User: A site that mixes exposed strand backbone, greasy side chains and charges asks a binder to replace water with something suitable at each. How does a nanobody manage that on the RTX toxin-activating lysine-acyltransferase from Pseudomonadota?

Target: MSDIDLYAGIGYALELLARSDYHRAFPASPYIAVEILPPLNRGQFRFYLADDHVPQGMVTWAWLDGAVEEEILQTCRALHAHEWNCGPCLFINDFIAPHGNSRAVIHDLKSCGFLTERVSGIRRHRDGSLRCVKNSRVRLGQPPGSRQSSKTMR

Starting nanobody: QVQLVESGGGLVQAGGSLRLSCAASGRTDIILQMGWFRQAPGKERDIVAAISMRRDFTYYADSVKGRFTISRDNAKNTVYLQMNSLKPEDTAVYYCNALLSGLVNLSNSNSWGQGTQVTVSS

The two are predicted to dock like this:
Amino acid sequence: MSDIDLYAGIGYALELLARSDYHRAFPASPYIAVEILPPLNRGQFRFYLADDHVPQGMVTWAWLDGAVEEEILQTCRALHAHEWNCGPCLFINDFIAPHGNSRAVIHDLKSCGFLTERVSGIRRHRDGSLRCVKNSRVRLGQPPGSRQSSKTMR
Amino acid sequence: QVQLVESGGGLVQAGGSLRLSCAASGRTDIILQMGWFRQAPGKERDIVAAISMRRDFTYYADSVKGRFTISRDNAKNTVYLQMNSLKPEDTAVYYCNALLSGLVNLSNSNSWGQGTQVTVSS
């Protein structure tokens, strides 16, 4: 990843964090260091832009070892830097769509062909408490123009 | 922006073999994974096989394990699907797909090829 791509990614992340009611409660500098830079440096991210290049959302993910995944889902701790690509289990770390674009981001994730037998992730309430734990089998590829099929990614 | 071009489809008798190719061009540095999906008439598109471009990982659907092999040539930004012991049930349009990192436009985020027809007779 070039230096320009990394800096643009940090800028996009900062804007989305500031506009997210949930994420603005976190100190930005530690959040970027722990939650944003590792997936950006590994290319394990997507930013969703509008036609005017304004960021509308982002997703970051990790590939976890089974034991690490179990620990994260149970304790809700942050990933250590070495854990972002340590196994075969897809874990959605951050999903940010502060302007109501969550349907569009979810549609893109279902269309882009992630290969996994299951997907996990942690959702939190605005006060930081655990909202839900997802662990479901997901088929993420849909052809252009295909009618959606309500699969397990929830 | 990534373009995917499939080739190698065609008509083959049951028990035969075909080799599909998918060449990627454009921003190939952001490709994390490439794979093959197929869609038979009247059915939904299903995954066939995939390979990570950055990890040592491959995946095969149960229906093709032992018969199909996915491989990559990173120098050519190309993935291959070797299909052996073909059955009539393998008849479908085969689509190449690339999982991308980075920046996407919400109005145009498609990462699929146009498809190549595979027909297995008898």

Expert: The starting design pairs its CDR3 backbone with a target strand, from Phe45 to Leu49, while CDR2 covers target Leu115. All structures and binding effects here come from computation rather than measurement. Numbering is sequential along each chain.

User: Binder Val104 in CDR3 makes backbone hydrogen bonds with target Phe47 and Leu49 and rests against Tyr48. What does the mutation V104W do?

Expert: It gives a poorer predicted binder, with no reliable pose. The large indole may crowd the paired strands.

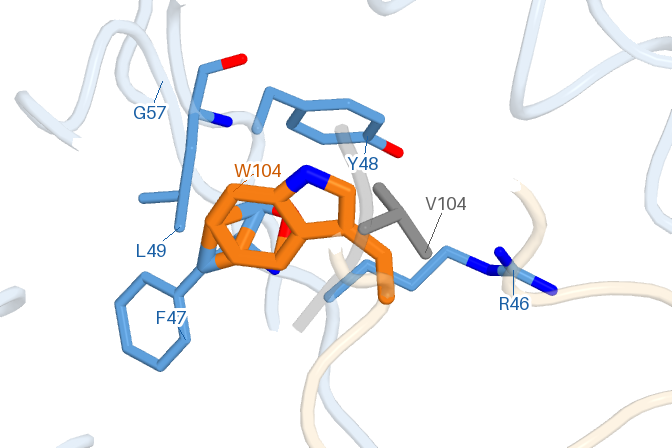
V104W near target Phe47, Tyr48 and Leu49, with the old side chain gray, the new orange and target residues blue. Each close-up shows one of several predicted models, with close polar atoms joined by dashes; the description keeps to bonds found in a majority of the models.

User: Also in CDR3, Leu100's backbone bonds to target Arg46, and Ser101 to the backbone of target Gly43. What about L100W/S101N?

Expert: Computed binding goes down, and the placement becomes uncertain. Added bulk may disturb the loop, though either mutation could be responsible.

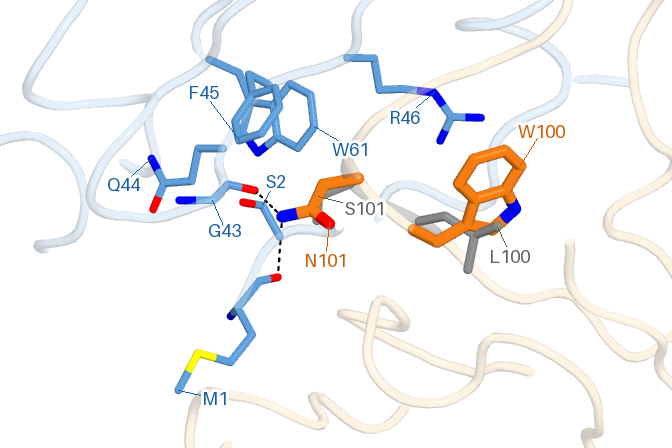
L100W/S101N near target Gly43, Phe45 and Arg46.

User: In CDR2, Ala50 touches target Leu115, while Arg55 lies against target Trp63 and bonds to Asn85 and the Gly87 backbone. And A50Y/R55F?

Expert: The pair comes out behind in the prediction, without a dependable pose. Phenylalanine cannot make arginine's hydrogen bonds and tyrosine may be too large, but their effects are inseparable here.

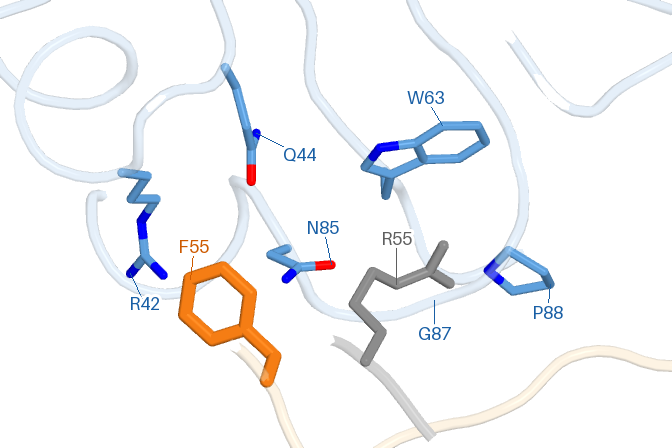
R55F near target Trp63, Asn85 and Gly87.

User: CDR3's Ser109 hydrogen-bonds to target Asp108. How does S109D fare?

Expert: It is less likely to bind, by the model, and finds no convincing pose. Two neighbouring carboxylates probably repel.

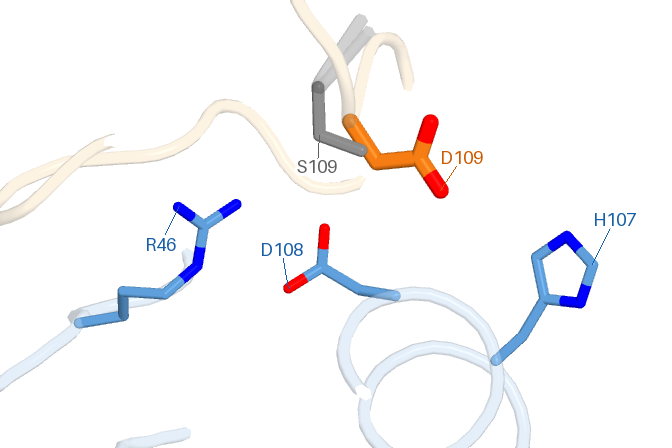
S109D near target Arg46 and Asp108.

User: What if Val104, paired with target Phe47 and Leu49, takes the mutation V104P?

Expert: Computed binding falls, and no trustworthy pose emerges. Proline lacks the backbone NH that strand pairing uses. Together with tryptophan, this suggests the position needs both an ordinary backbone and modest bulk.

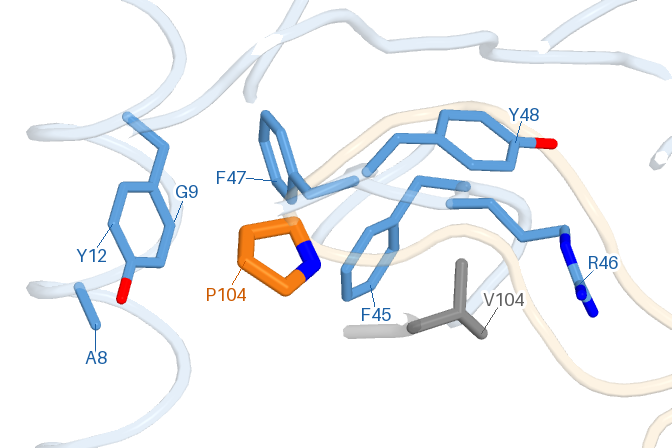
V104P, laid onto the earlier pose, near target Arg46, Phe47 and Tyr48.

User: Tyr59 in CDR2 leans on target Leu115, and Ser109 bonds to target Asp108. What comes of Y59H/S109P?

Expert: This is a better predicted binder and becomes the running best. His59 keeps the Leu115 contact. Pro109 nestles against target Tyr48 and Asp108, its backbone bonding to Arg46, and binder Asn110 gains a bond to Asp108. Proline may brace the loop, but this step cannot divide the credit.

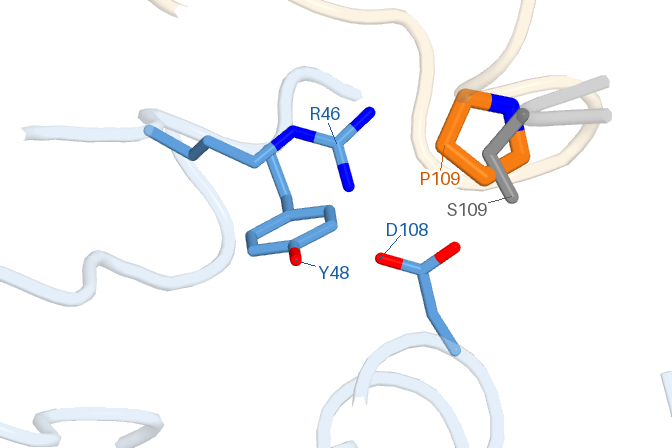
S109P near target Arg46, Tyr48 and Asp108.

User: On that design, Ser101 only grazes target Gly43, Phe45 and Arg46. What does S101L do?

Expert: It comes out far behind in the prediction, with no settled pose. Serine's faint contacts don't explain that. Perhaps the loop needs a small residue here, which would also fit L100W/S101N.

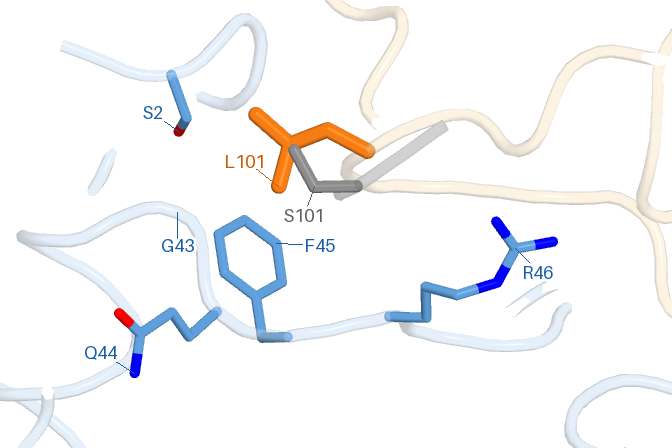
S101L near target Gly43, Phe45 and Arg46.

User: Thr58 in CDR2 just brushes target Leu115. And T58V?

Expert: Computed binding is about the same, so threonine stays. Val58 has no lasting target contact. New contacts elsewhere, including a salt bridge from binder Glu44 to target Arg139, bring no clear predicted benefit.

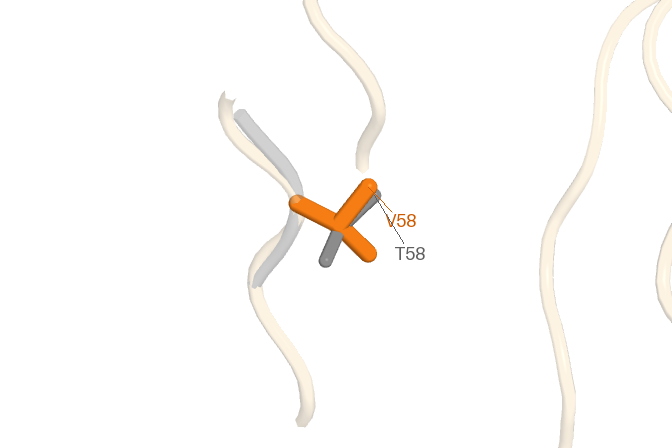
T58V, with the old binder laid onto the new pose and no target residue near enough to draw.

User: CDR3's Asn110 bonds to target Arg46 and Asp108 and touches Cys112. What about N110E?

Expert: It is a poorer predicted binder. Glu110 bonds to target Ser111 instead, and binder Pro109 loses its contact with Tyr48. A neutral amide can serve both a positive and a negative partner, whereas a carboxylate is probably pushed away by Asp108.

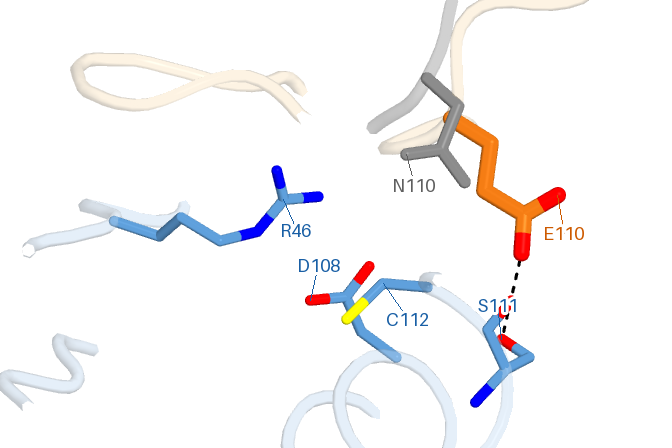
N110E near target Arg46, Asp108 and Ser111.

User: Pro109 sits against target Tyr48 and Asp108, with a backbone bond to Arg46. What happens with P109A?

Expert: By the model it is less likely to bind, and its position on the target is doubtful. Alanine could make the same backbone bond, so the ring's packing or rigidity probably matters.

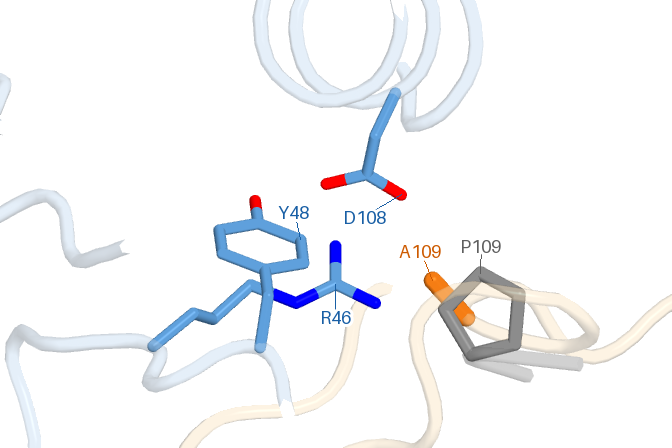
P109A near target Arg46, Tyr48 and Asp108.

User: What does T58N make of Thr58's light touch on target Leu115?

Expert: The prediction is roughly level, and the running best stands. Asn58 holds no steady contact, though binder Ser101 regains its bond to target Gly43. Position 58 seems peripheral.

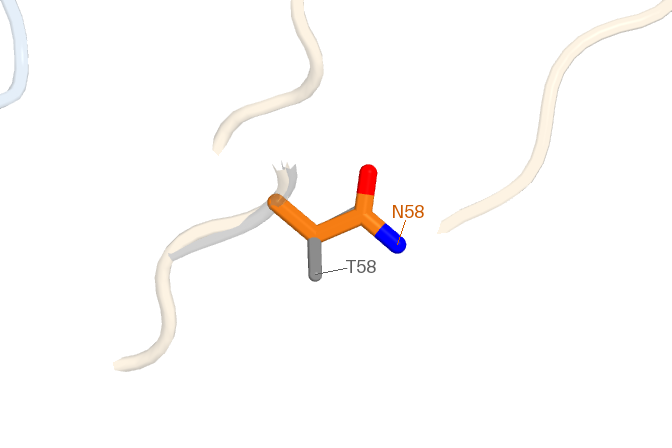
T58N, with the old binder laid onto the new pose and no target residue within drawing range.

User: Leu99 in CDR3 skims target Arg46, Cys112, Gly113 and Phe114. How does L99F do?

Expert: It is a far better predicted binder and the new running best. Phe99 presses against target Arg46, Leu109, Cys112 and Gly113, so its broad ring probably fills space that leucine leaves open. Elsewhere, binder Ile47 reaches target Leu115 as binder Phe57 leaves it.

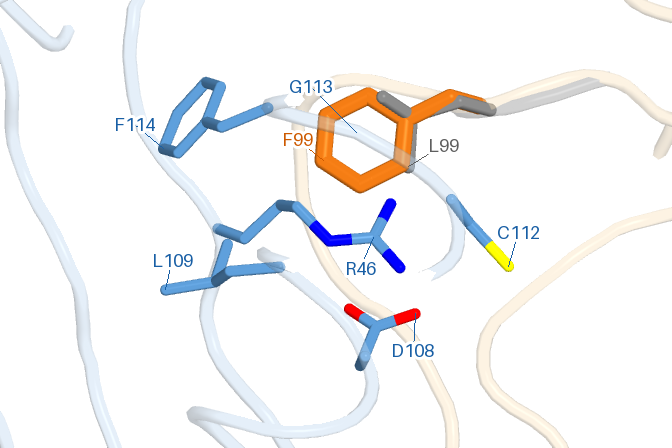
L99F near target Arg46, Leu109, Cys112 and Gly113.

User: Phe57 in CDR2 now has no consistent target contact. What about F57A?

Expert: Computed binding goes up, and the mutation joins the running best. Ala57 only lightly meets target Thr116 and Glu117. However, binder Arg55 trades its bonds to Asn85 and Gly87 for a salt bridge with Glu117, and binder Leu32 and Gln33 engage target Phe114. Removing an idle ring may let the neighbouring loops settle.

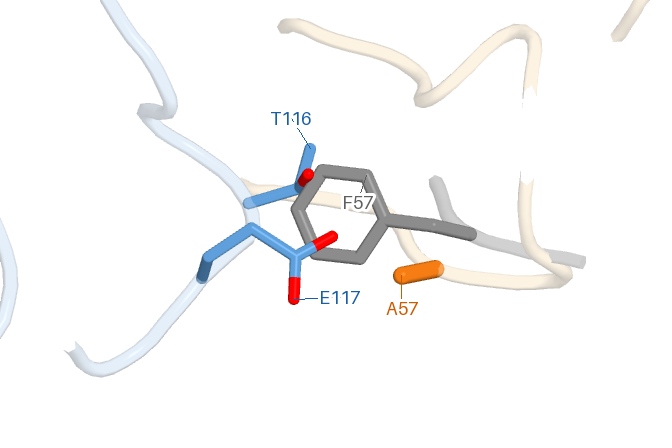
F57A near target Thr116 and Glu117.

User: Phe99 now contacts target Arg46, Leu109, Cys112, Gly113 and Phe114. And F99E?

Expert: It comes out behind in the prediction. Glu99 forms a salt bridge with Arg46 and bonds to the Phe114 backbone, but gives up Leu109 and Cys112, while binder Gln33 loses its Phe114 bond. Filling this hollow apparently counts for more than pairing the charge.

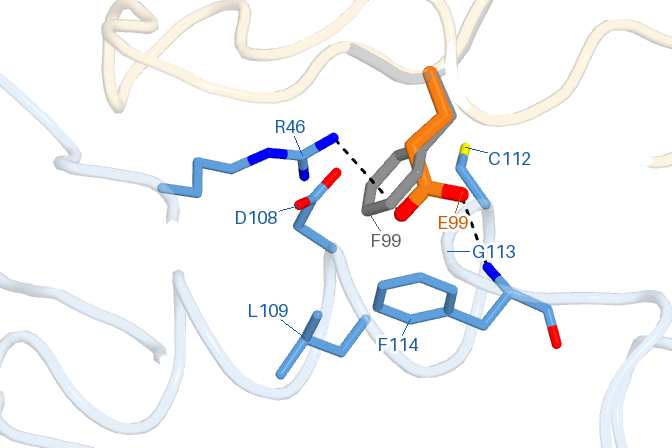
F99E near target Arg46, Leu109, Cys112 and Phe114.

User: Arg27 in CDR1 grazes target Ser2 and Asp3, and Gly102 in CDR3 pairs with the backbone of target Phe45 and Phe47. What does R27V/G102R do?

Expert: Computed binding drops. Val27 makes no stable contact, Arg102 keeps only the Phe47 pairing, and binder Asp29 ends up near target Asp3. Weaker strand pairing or that repulsion could be the cause, and neither mutation is isolated.

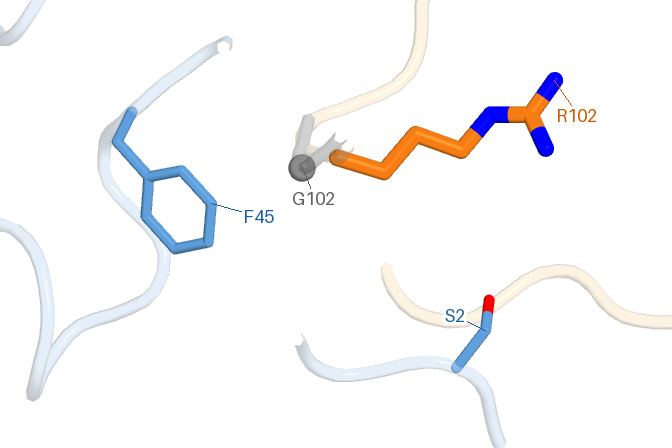
G102R near target Ser2 and Phe45.

User: Thr58 now brushes target Thr116, and CDR3's Asn105 bonds to target Asp51. What about T58I/N105S?

Expert: Predicted binding is essentially unchanged, so neither is kept. Ile58 stays at the fringe of Thr116, and Ser105 makes only glancing contact with target Leu49 and Asp51. The lost hydrogen bond seems to matter little, unless the mutations offset each other.

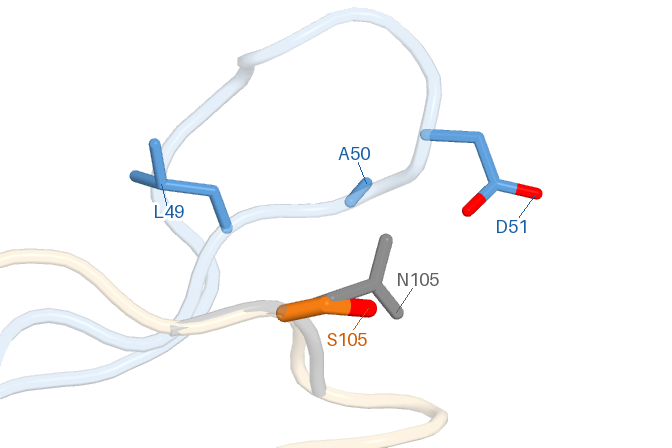
N105S near target Leu49 and Asp51.

User: Binder Ala50 rests on target Leu115. How does A50H fare?

Expert: It is less likely to bind, by the model. His50 still touches Leu115, so the contacts give no clear explanation. A larger, more polar group may fit poorly here, consistent with A50Y/R55F.

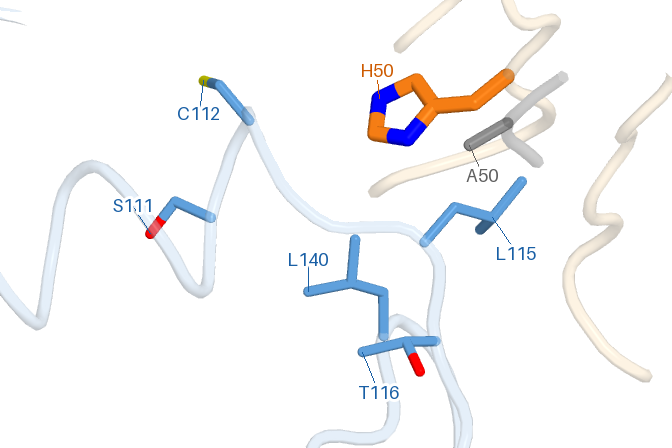
A50H near target Cys112, Leu115 and Thr116.

User: Which design is best overall?

Expert: The one carrying F57A/Y59H/L99F/S109P. It is a far better predicted binder than the start, with a confidently modelled interface.

Final nanobody: QVQLVESGGGLVQAGGSLRLSCAASGRTDIILQMGWFRQAPGKERDIVAAISMRRDATHYADSVKGRFTISRDNAKNTVYLQMNSLKPEDTAVYYCNAFLSGLVNLSNPNSWGQGTQVTVSS

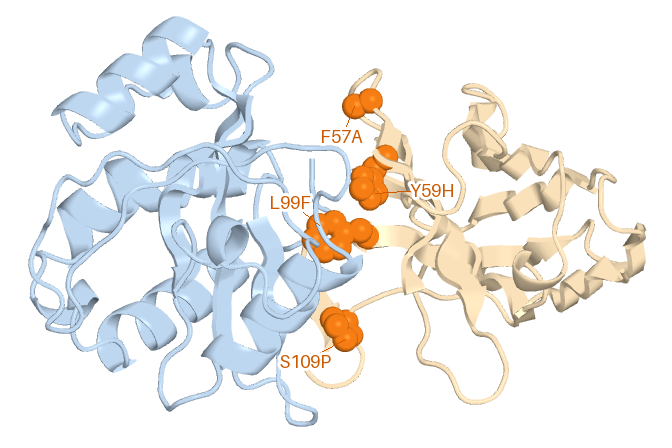
The final complex, with the target pale blue, the binder pale orange and side chains that differ from the start as orange spheres.

User: What does this target want from a binder?

Expert: The predictions favor a CDR3 that pairs with the target strand from Phe45 to Leu49 through binder Gly102, Val104 and Leu106, with Leu103 adding hydrophobic contact. They favor an aromatic ring at binder 99 against target Arg46, Leu109 and Cys112, proline at 109 against target Tyr48, and a neutral amide at 110 between target Arg46 and Asp108.

In CDR2, they favor small residues at 50, against target Leu115, and at 57, with Arg55 reaching target Glu117. Position 58 appears tolerant.

They disfavor extra bulk at binder 50, 101 and 104, proline at 104, acids at 109 and 110 near target Asp108, and trading the ring at 99 for a salt bridge.